# Nanobody substitutions against a Bacteroidota lipocalin-like protein

The site on this lipocalin-like domain-containing protein from Bacteroidota posed a mixed chemical problem. Its strands and loops placed aromatic and small nonpolar groups among hydroxyls and carboxylates, so a binder had to cover the former without stranding the latter away from water. Nothing here was made or assayed: all structures and binding outcomes were computed.

Target sequence, possibly one domain of the protein: MQTSSESVQAVSNLVVSGSWSITSYVDSGTDETSDYAGYSFSFNSDGSLDAVNGSTMITGTWSVTSDDSSDDDDYDSTDDIDFNIFFAAPPNFEELSDDWDIVSRSSTRIELIDISGGNGGTDTLTFEKN

Starting nanobody (VHH): QVQLVESGGGLVQAGGSLRLSCAASGSISSVLAMGWYRQAPGKERELVAAIYFIGDSTYYADSVKGRFTISRDNAKNTVYLQMNSLKPEDTAVYYCAAWPREKVPKYWGQGTQVTVSS

This is the structural model for those sequences.
């Protein structure tokens, strides 16, 4: 049996282990994956998120949250999980900031999606463990 | 609801220093980062420096690296911008900003004028 709280913990436990690379980022149909080539991402247990490429380090934050504030019987508990990423700068990392939905996850891969309601754009973001 | 109050702006000679302060009040527990933007006449507002409340990691625009230092006092919910080796190009209105759990700043101060005379 899996609750929203257990799913949040499971995703959190997954991402804090090891380091990750962006293997796909599609911004409203445009593949921008190469903008993140060479960056290794560490999701730290304190909520900080480090992207390192050689001597360059970009820091942001992450969290996994649930909008299920009660013990209701929401059938699709995966849809209740936000995978939050925040970078204040630079612009190409600020672009990654969002309340991402989890499409799928495994021990080595996390697929994220953001569907913008007003403009019809869809962004996808995939991390794979190094 | 977060309120931001800036102080410390003024007139200073080139090569001088100023220290800006931004006191935050209200629903501060939802804030992930605070920072400083500046806007010079005829220019777009630009992010100058930011500090994350987790880990105290910092960001600086290239134009101010090595001269400006952002810091915070957690007990007072106050963020500081120490501006050293000031140049006429640093003349601008400086705005304190705060990021909630959203990717763009939601809360802004009224701004404080910094004028660097040559």
């Amino acid at each position: 049996m899996q609750t929203s709280s257990e799913s949040v913990q499971a995703v959190s436990n997954l991402v804090v282990s090891g380091s990750w690379s962006i293997t796909s980022y599609v911004d409203s149909g445009t593949d921008e994956t190469s903008d993140y080539a060479g960056y290794s991402f560490s999701f730290n247990s304190d909520g900080s998120l480090d992207a390192v490429n050689g001597s360059t380090m970009i820091t942001g934050t992450w969290s996994v949250t649930s909008d299920d504030s009660s013990d209701d019987d929401d059938y699709d508990s995966t849809d209740d999980i936000d995978f939050n990423i925040f970078f204040a700068a630079p612009p190409n990392f600020e672009e990654l900031s969002d309340d991402w939905d989890i499409v799928s996850r495994s021990s080595t891969r996390i697929e994220l999606i953001d569907i913008s309601g007003g403009n019809g754009g869809t962004d996808t973001l995939t991390f794979e463990k190094n | 609801q977060v309120q931001l109050v800036e102080s410390g702006g003024g007139l200073v000679q080139a090569g001088g220093s100023l220290r800006l302060s931004c006191a935050a009040s209200g629903s501060i527990s939802s804030v992930l980062a605070m920072g400083w933007y500046r806007q010079a006449p005829g220019k777009e507002r630009e992010l100058v420096a930011a500090i994350y409340f987790i880990g105290d990691s910092t960001y600086y625009a290239d134009s101010v690296k090595g001269r400006f230092t952002i810091s915070r006092d957690n007990a007072k919910n106050t963020v500081y911008l120490q501006m050293n080796s000031l140049k006429p190009e640093d003349t601008a209105v400086y705005y304190c900003a705060a990021w909630p759990r959203e990717k763009v700043p939601k809360y802004w101060g009224q701004g404080t004028q910094v004028t660097v005379s040559s």

Numbering ran sequentially along each chain, with no antibody scheme. Each design was built on and compared with the reference, the best design up to that point, beginning with this nanobody.

## Leu32Asn

Leu32Asn in CDR1 made the nanobody far less likely to bind, by the model. The leucine had rested against target Phe86, whereas the variant had no dependable pose. A polar amide was probably a poor partner for that ring. The reference stayed.

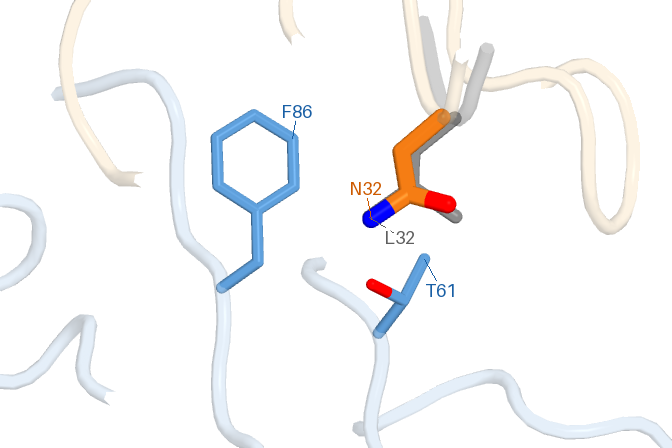
Leu32Asn near target Thr61 and Phe86, with the old side chain gray, the new one orange and target residues blue. The close-ups each come from a single predicted structure, whose polar contacts are dashed; the text counts only contacts that most of the models share.

## Tyr52Gln

With Tyr52Gln in CDR2, predicted binding became much less likely, and the design was dropped. The tyrosine had hydrogen-bonded to the target backbone at Thr59 and Ala88 while lying against those residues, Gly60 and Phe86. The variant could not be placed reliably. Glutamine can form hydrogen bonds, but presumably lacked the necessary reach and flat surface.

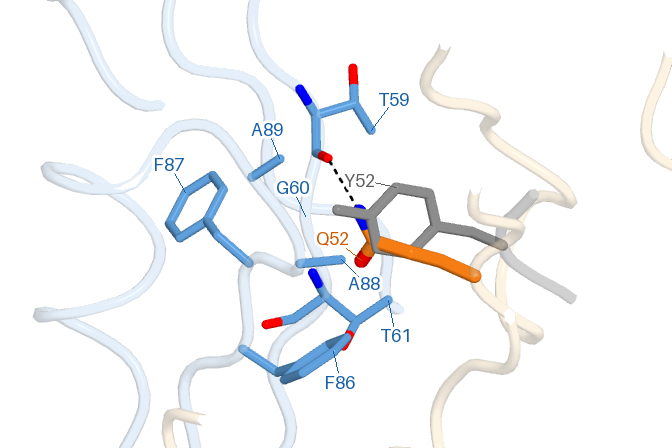
Tyr52Gln with target Thr59, Gly60, Phe86 and Ala88.

## Tyr52Trp

Tyr52Trp was also far less likely to bind, by the model, and was discarded. No convincing complex replaced the tyrosine's packing and backbone hydrogen bonds. Tryptophan is aromatic but larger and has no hydroxyl, suggesting that a ring alone was insufficient.

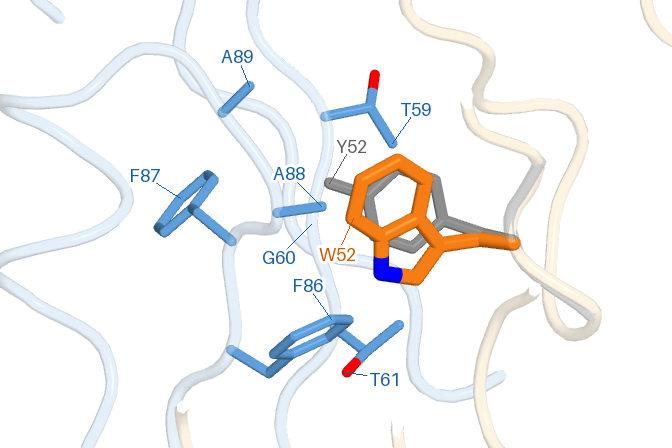
Tyr52Trp, laid onto the earlier design's pose, beside target Thr59, Phe86 and Ala88.

## Leu32Val + Tyr52Ile

The model rated Leu32Val + Tyr52Ile much less likely to bind, leaving the reference unchanged. Both original residues had touched target Phe86, and the variant's pose was uncertain. The shorter, branched replacements may have left gaps, and isoleucine could not supply tyrosine's hydroxyl, but their effects were not separated.

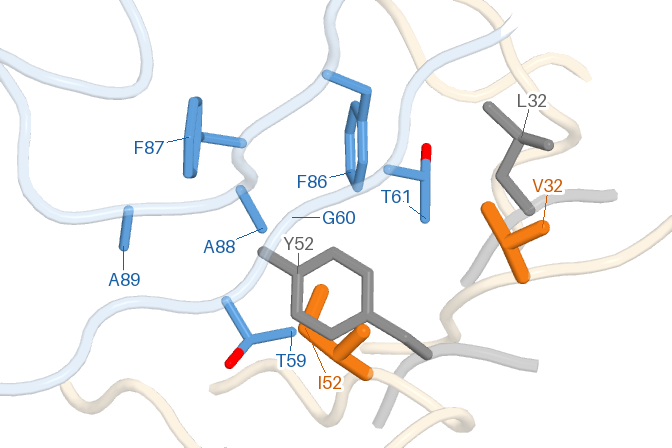
Leu32Val + Tyr52Ile with target Thr59, Phe86 and Ala88.

## Tyr59Leu

Tyr59Leu in CDR2 made binding more likely, by the model, and became the reference. The tyrosine had leaned on target Ala89, while leucine only grazed target Thr59, Ala88 and Ala89. Elsewhere, binder Lys106 gained a salt bridge to target Glu94, binder Ile54 left target Asp46 and Ser48, and binder Ser57 left target Thr59. Leucine's own contacts did not explain the gain, which may have come from this wider adjustment.

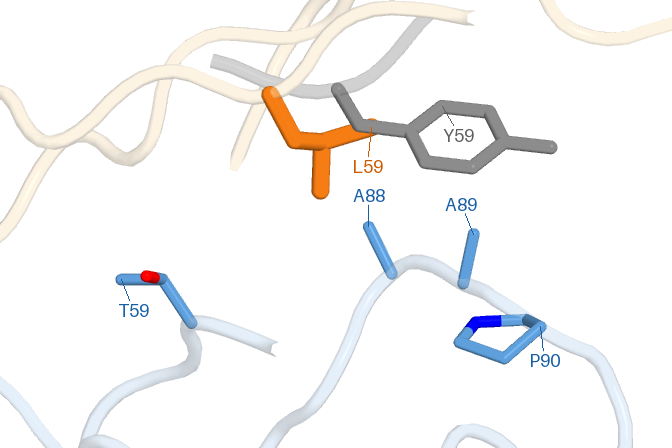
Tyr59Leu beside target Thr59, Ala88, Ala89 and Pro90.

## Leu32Val + Ile54His

Predicted chances of binding fell sharply with Leu32Val + Ile54His, which was not kept. Binder Leu32 had contacted target Phe86, and Ile54 in CDR2 had contacted target Gly47 and Thr61. No trustworthy pose remained. Either valine's shorter reach or histidine's polar ring could have been responsible.

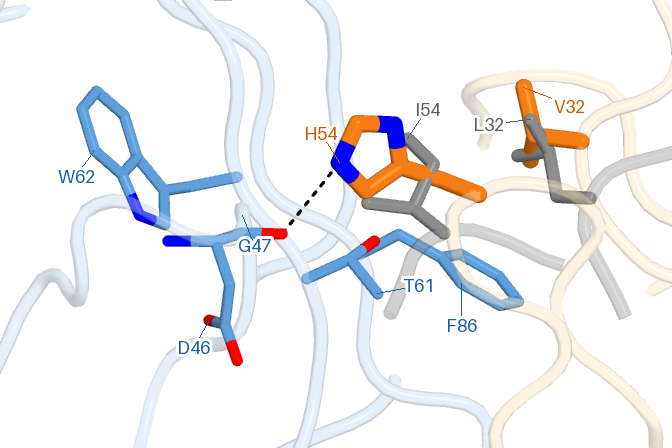
Leu32Val + Ile54His with target Gly47, Thr61 and Phe86.

## Tyr52Lys

Tyr52Lys left the nanobody far less likely to bind, by the model, and was set aside. The reference tyrosine had kept its backbone hydrogen bonds and now also touched target Thr61; the lysine variant found no reliable placement. Like the earlier replacements, a flexible charged chain apparently could not stand in for a ring tipped with a hydroxyl.

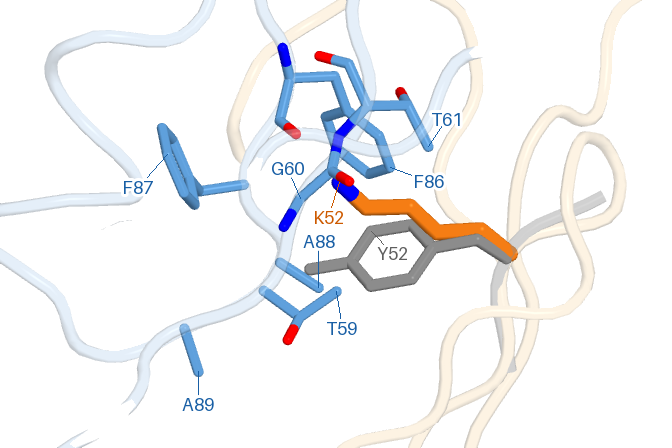
Tyr52Lys, laid onto the earlier design's pose, near target Thr59, Thr61, Phe86 and Ala88.

## Leu32Phe

The Leu32Phe design was more likely to bind, by the model, and took over as the reference. Where leucine had touched only target Phe86, phenylalanine also reached Phe87, Ala88 and Ser97, so its broader nonpolar face plausibly helped.

In CDR3, Trp99 gained contact with target Glu94, and Arg101 met target Phe86 and formed a salt bridge with target Asp99. Meanwhile, binder Ala33 and Tyr52 lost contact with target Phe86, and binder Ile54 with target Gly47.

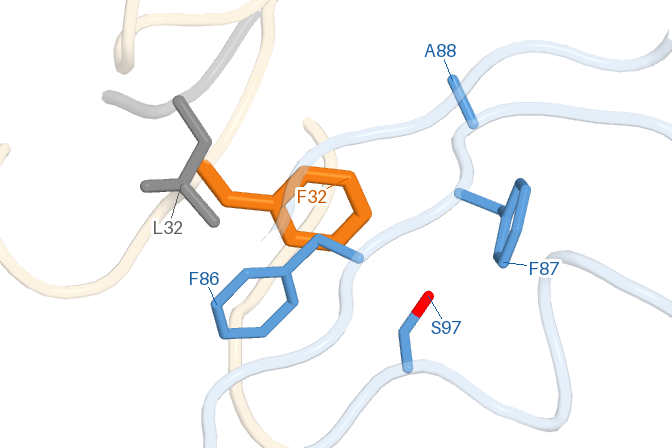
Leu32Phe with target Phe86, Phe87, Ala88 and Ser97.

## Arg101Met + Lys103Tyr

Arg101Met + Lys103Tyr in CDR3 greatly lowered the modelled likelihood of binding and was not carried forward. The arginine had paired with target Asp99 and touched Phe86, while the lysine had paired with target Asp123 and hydrogen-bonded to the backbone of Glu95. The variant had no dependable pose. Removing both positive charges beside an acidic surface was a plausible cause, although neither substitution could be singled out.

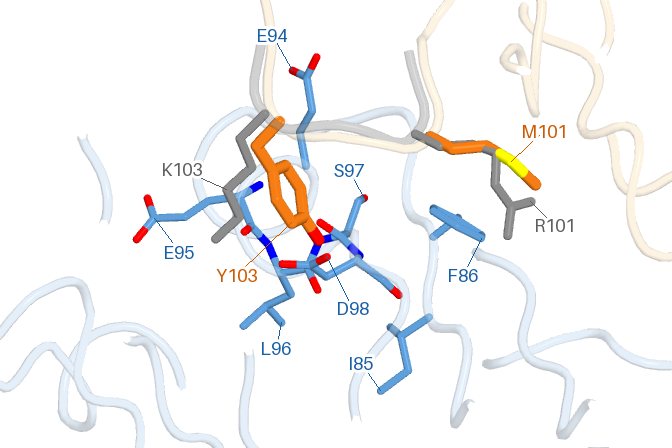
Arg101Met + Lys103Tyr, laid onto the earlier design's pose, near target Phe86, Glu95 and Asp98.

## Phe32Tyr

By the model, Phe32Tyr was far less likely to bind, so phenylalanine stayed. Tyrosine kept contact with target Phe86 and hydrogen-bonded to Thr61, but gave up Phe87, Ala88 and Ser97. Binder Tyr52 and Trp99 gained contact with target Phe86 as binder Arg101 lost it. Together with the asparagine result, this suggested that position 32 was ill suited to a polar group, even one with a partner.

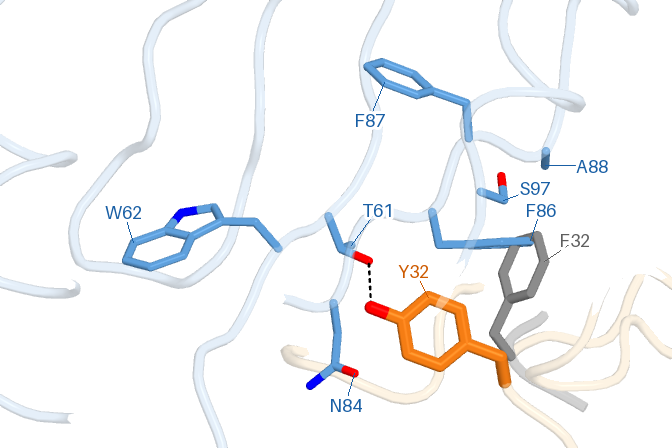
Phe32Tyr with target Thr61, Phe86, Phe87, Ala88 and Ser97.

## Arg101Leu + Val104Lys

Arg101Leu + Val104Lys in CDR3 raised the predicted likelihood of binding and became the reference. Leucine gave up arginine's salt bridge to target Asp99 but lay against target Asn84, Phe86, Asp98 and Asp99. Valine had made no lasting contact, whereas lysine formed a salt bridge with target Glu94.

Binder Ala33 and Tyr52 returned to target Phe86, and binder Ile54 to target Gly47. Binder Phe32 and Tyr52 left target Phe87, and Phe32 also left target Ser97. Broader packing and a relocated charge may both have helped; neither was tried alone.

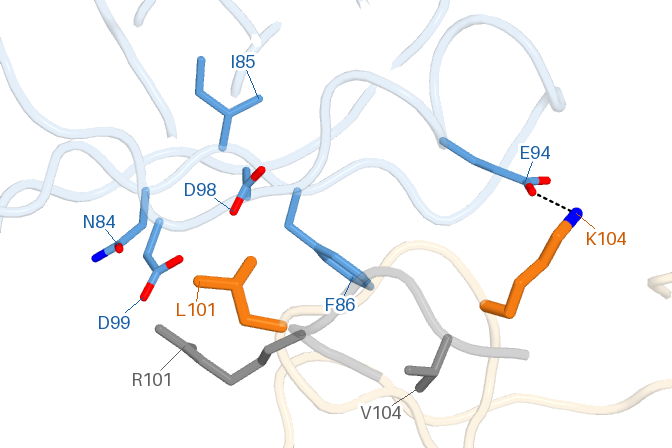
Arg101Leu + Val104Lys with target Asn84, Phe86, Glu94, Asp98 and Asp99.

## Leu101Trp

Leu101Trp made binding much less likely, by the model, and leucine was retained. The leucine had fitted against target Asn84, Phe86, Asp98 and Asp99, but the variant could not be positioned with confidence. The rigid indole was probably too bulky for that space.

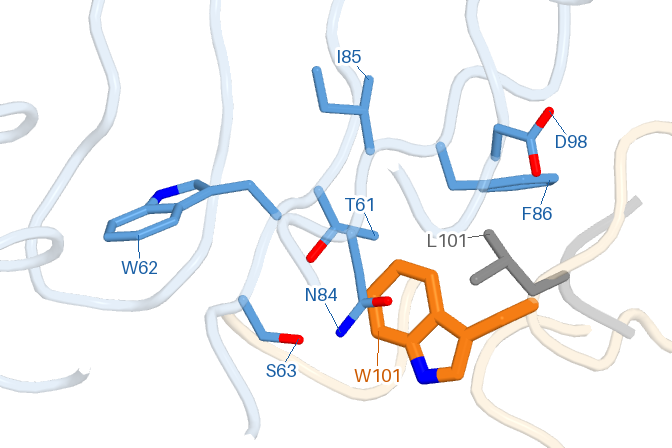
Leu101Trp near target Asn84, Phe86 and Asp98.

## Ala33Phe

For Ala33Phe in CDR1, the model again made binding far less likely, and the reference stood. Alanine's methyl group had touched target Phe86, and no credible pose emerged with phenylalanine. Where so small a group already reached the target, a ring probably had no room.

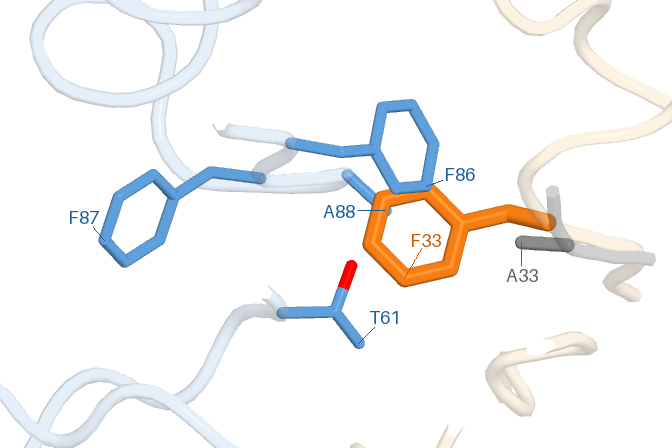
Ala33Phe, laid onto the earlier design's pose, beside target Phe86 and Ala88.

## Phe32Leu

The Phe32Leu reversion was about as likely to bind as the reference, by the model, and did not replace it. Both side chains touched only target Phe86. Phenylalanine's earlier advantage therefore seemed to depend on context: its wider contacts had gone after the CDR3 substitutions, and leucine could now do the same job.

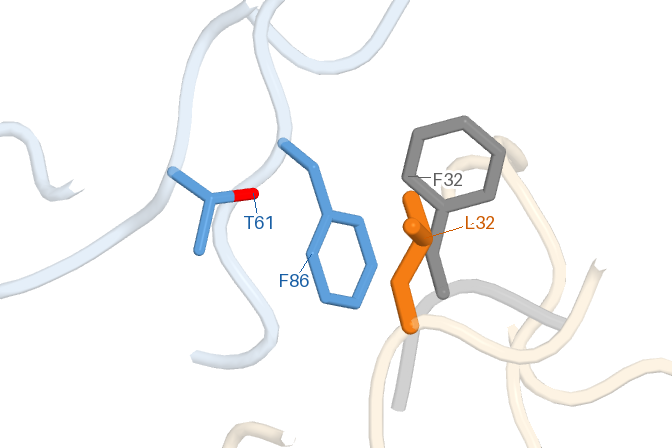
Phe32Leu with target Thr61 and Phe86.

## Trp99Tyr

Trp99Tyr in CDR3 sharply reduced the predicted likelihood of binding and was dropped. Tryptophan had covered target Phe86 and Ala88, while tyrosine touched Ala88 and Glu94 instead. Binder Ala33 and Tyr52 also lost target Phe86, and binder Ile54 lost target Gly47.

New contacts from binder Phe32 and Tyr52 to target Phe87, and a hydrogen bond from binder Lys103 to the target Glu95 backbone, did not compensate. The larger indole may have held the cluster around target Phe86 together.

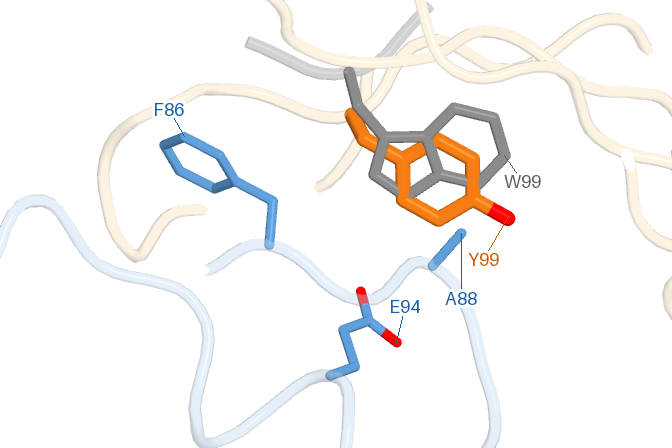
Trp99Tyr with target Phe86, Ala88 and Glu94.

## Leu101Met + Glu102Ala

Leu101Met + Glu102Ala was less likely to bind, by the model, and was not adopted. Of leucine's target partners, methionine kept only Phe86. The glutamate had merely brushed target Phe86 and Ser97, and alanine made no consistent contact.

The pose moved: binder Ala33, Tyr52 and Trp99 left target Phe86, binder Phe32 and Tyr52 met target Phe87, and Phe32 also reached target Ala88. Looser packing may have caused the decline, but the substitutions were not isolated.

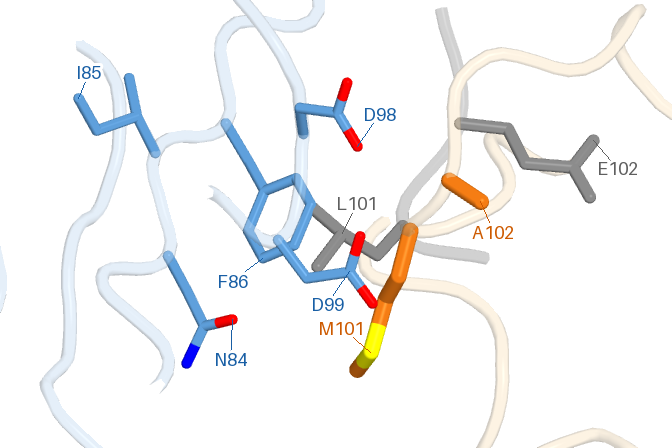
Leu101Met + Glu102Ala near target Asn84, Phe86, Asp98 and Asp99.

## What this target wanted from a binder

The best design carried Leu32Phe + Tyr59Leu + Arg101Leu + Val104Lys. It had a confidently predicted interface and was far more likely to bind than the starting nanobody, by the model.

Final sequence: QVQLVESGGGLVQAGGSLRLSCAASGSISSVFAMGWYRQAPGKERELVAAIYFIGDSTLYADSVKGRFTISRDNAKNTVYLQMNSLKPEDTAVYYCAAWPLEKKPKYWGQGTQVTVSS

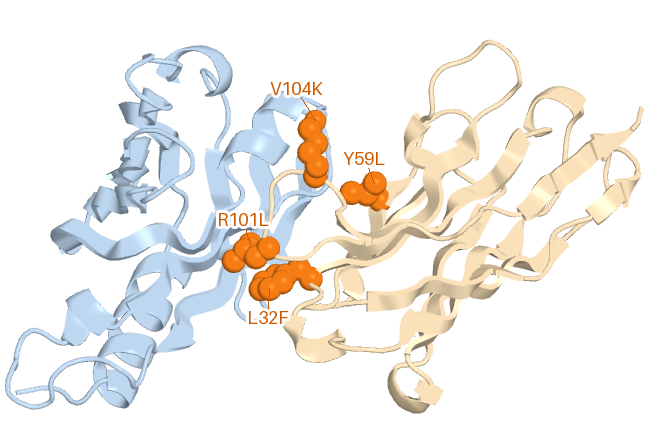
The whole final complex, with the target pale blue, the binder pale orange and side chains differing from the start as orange spheres.

The predictions favored enclosing target Phe86 with closely fitted binder side chains: phenylalanine or, in the final context, leucine at 32, a small alanine at 33, tryptophan at 99 and leucine at 101. They favored tyrosine at binder position 52, combining ring packing with hydrogen bonds to the target backbone at Thr59 and Ala88. Binder Ile54 rested on target Gly47 and Thr61, while leucine was preferred to tyrosine at binder position 59 despite little direct contact.

Along the acidic edge, the favored design placed positive charges in CDR3, with Lys103 paired to target Asp98 and Lys104 to target Glu94, although neither was assessed alone. The predictions argued against polar groups at binder position 32, bulky rings at 33 or 101, exchanging Trp99 for tyrosine, and every replacement tried for Tyr52.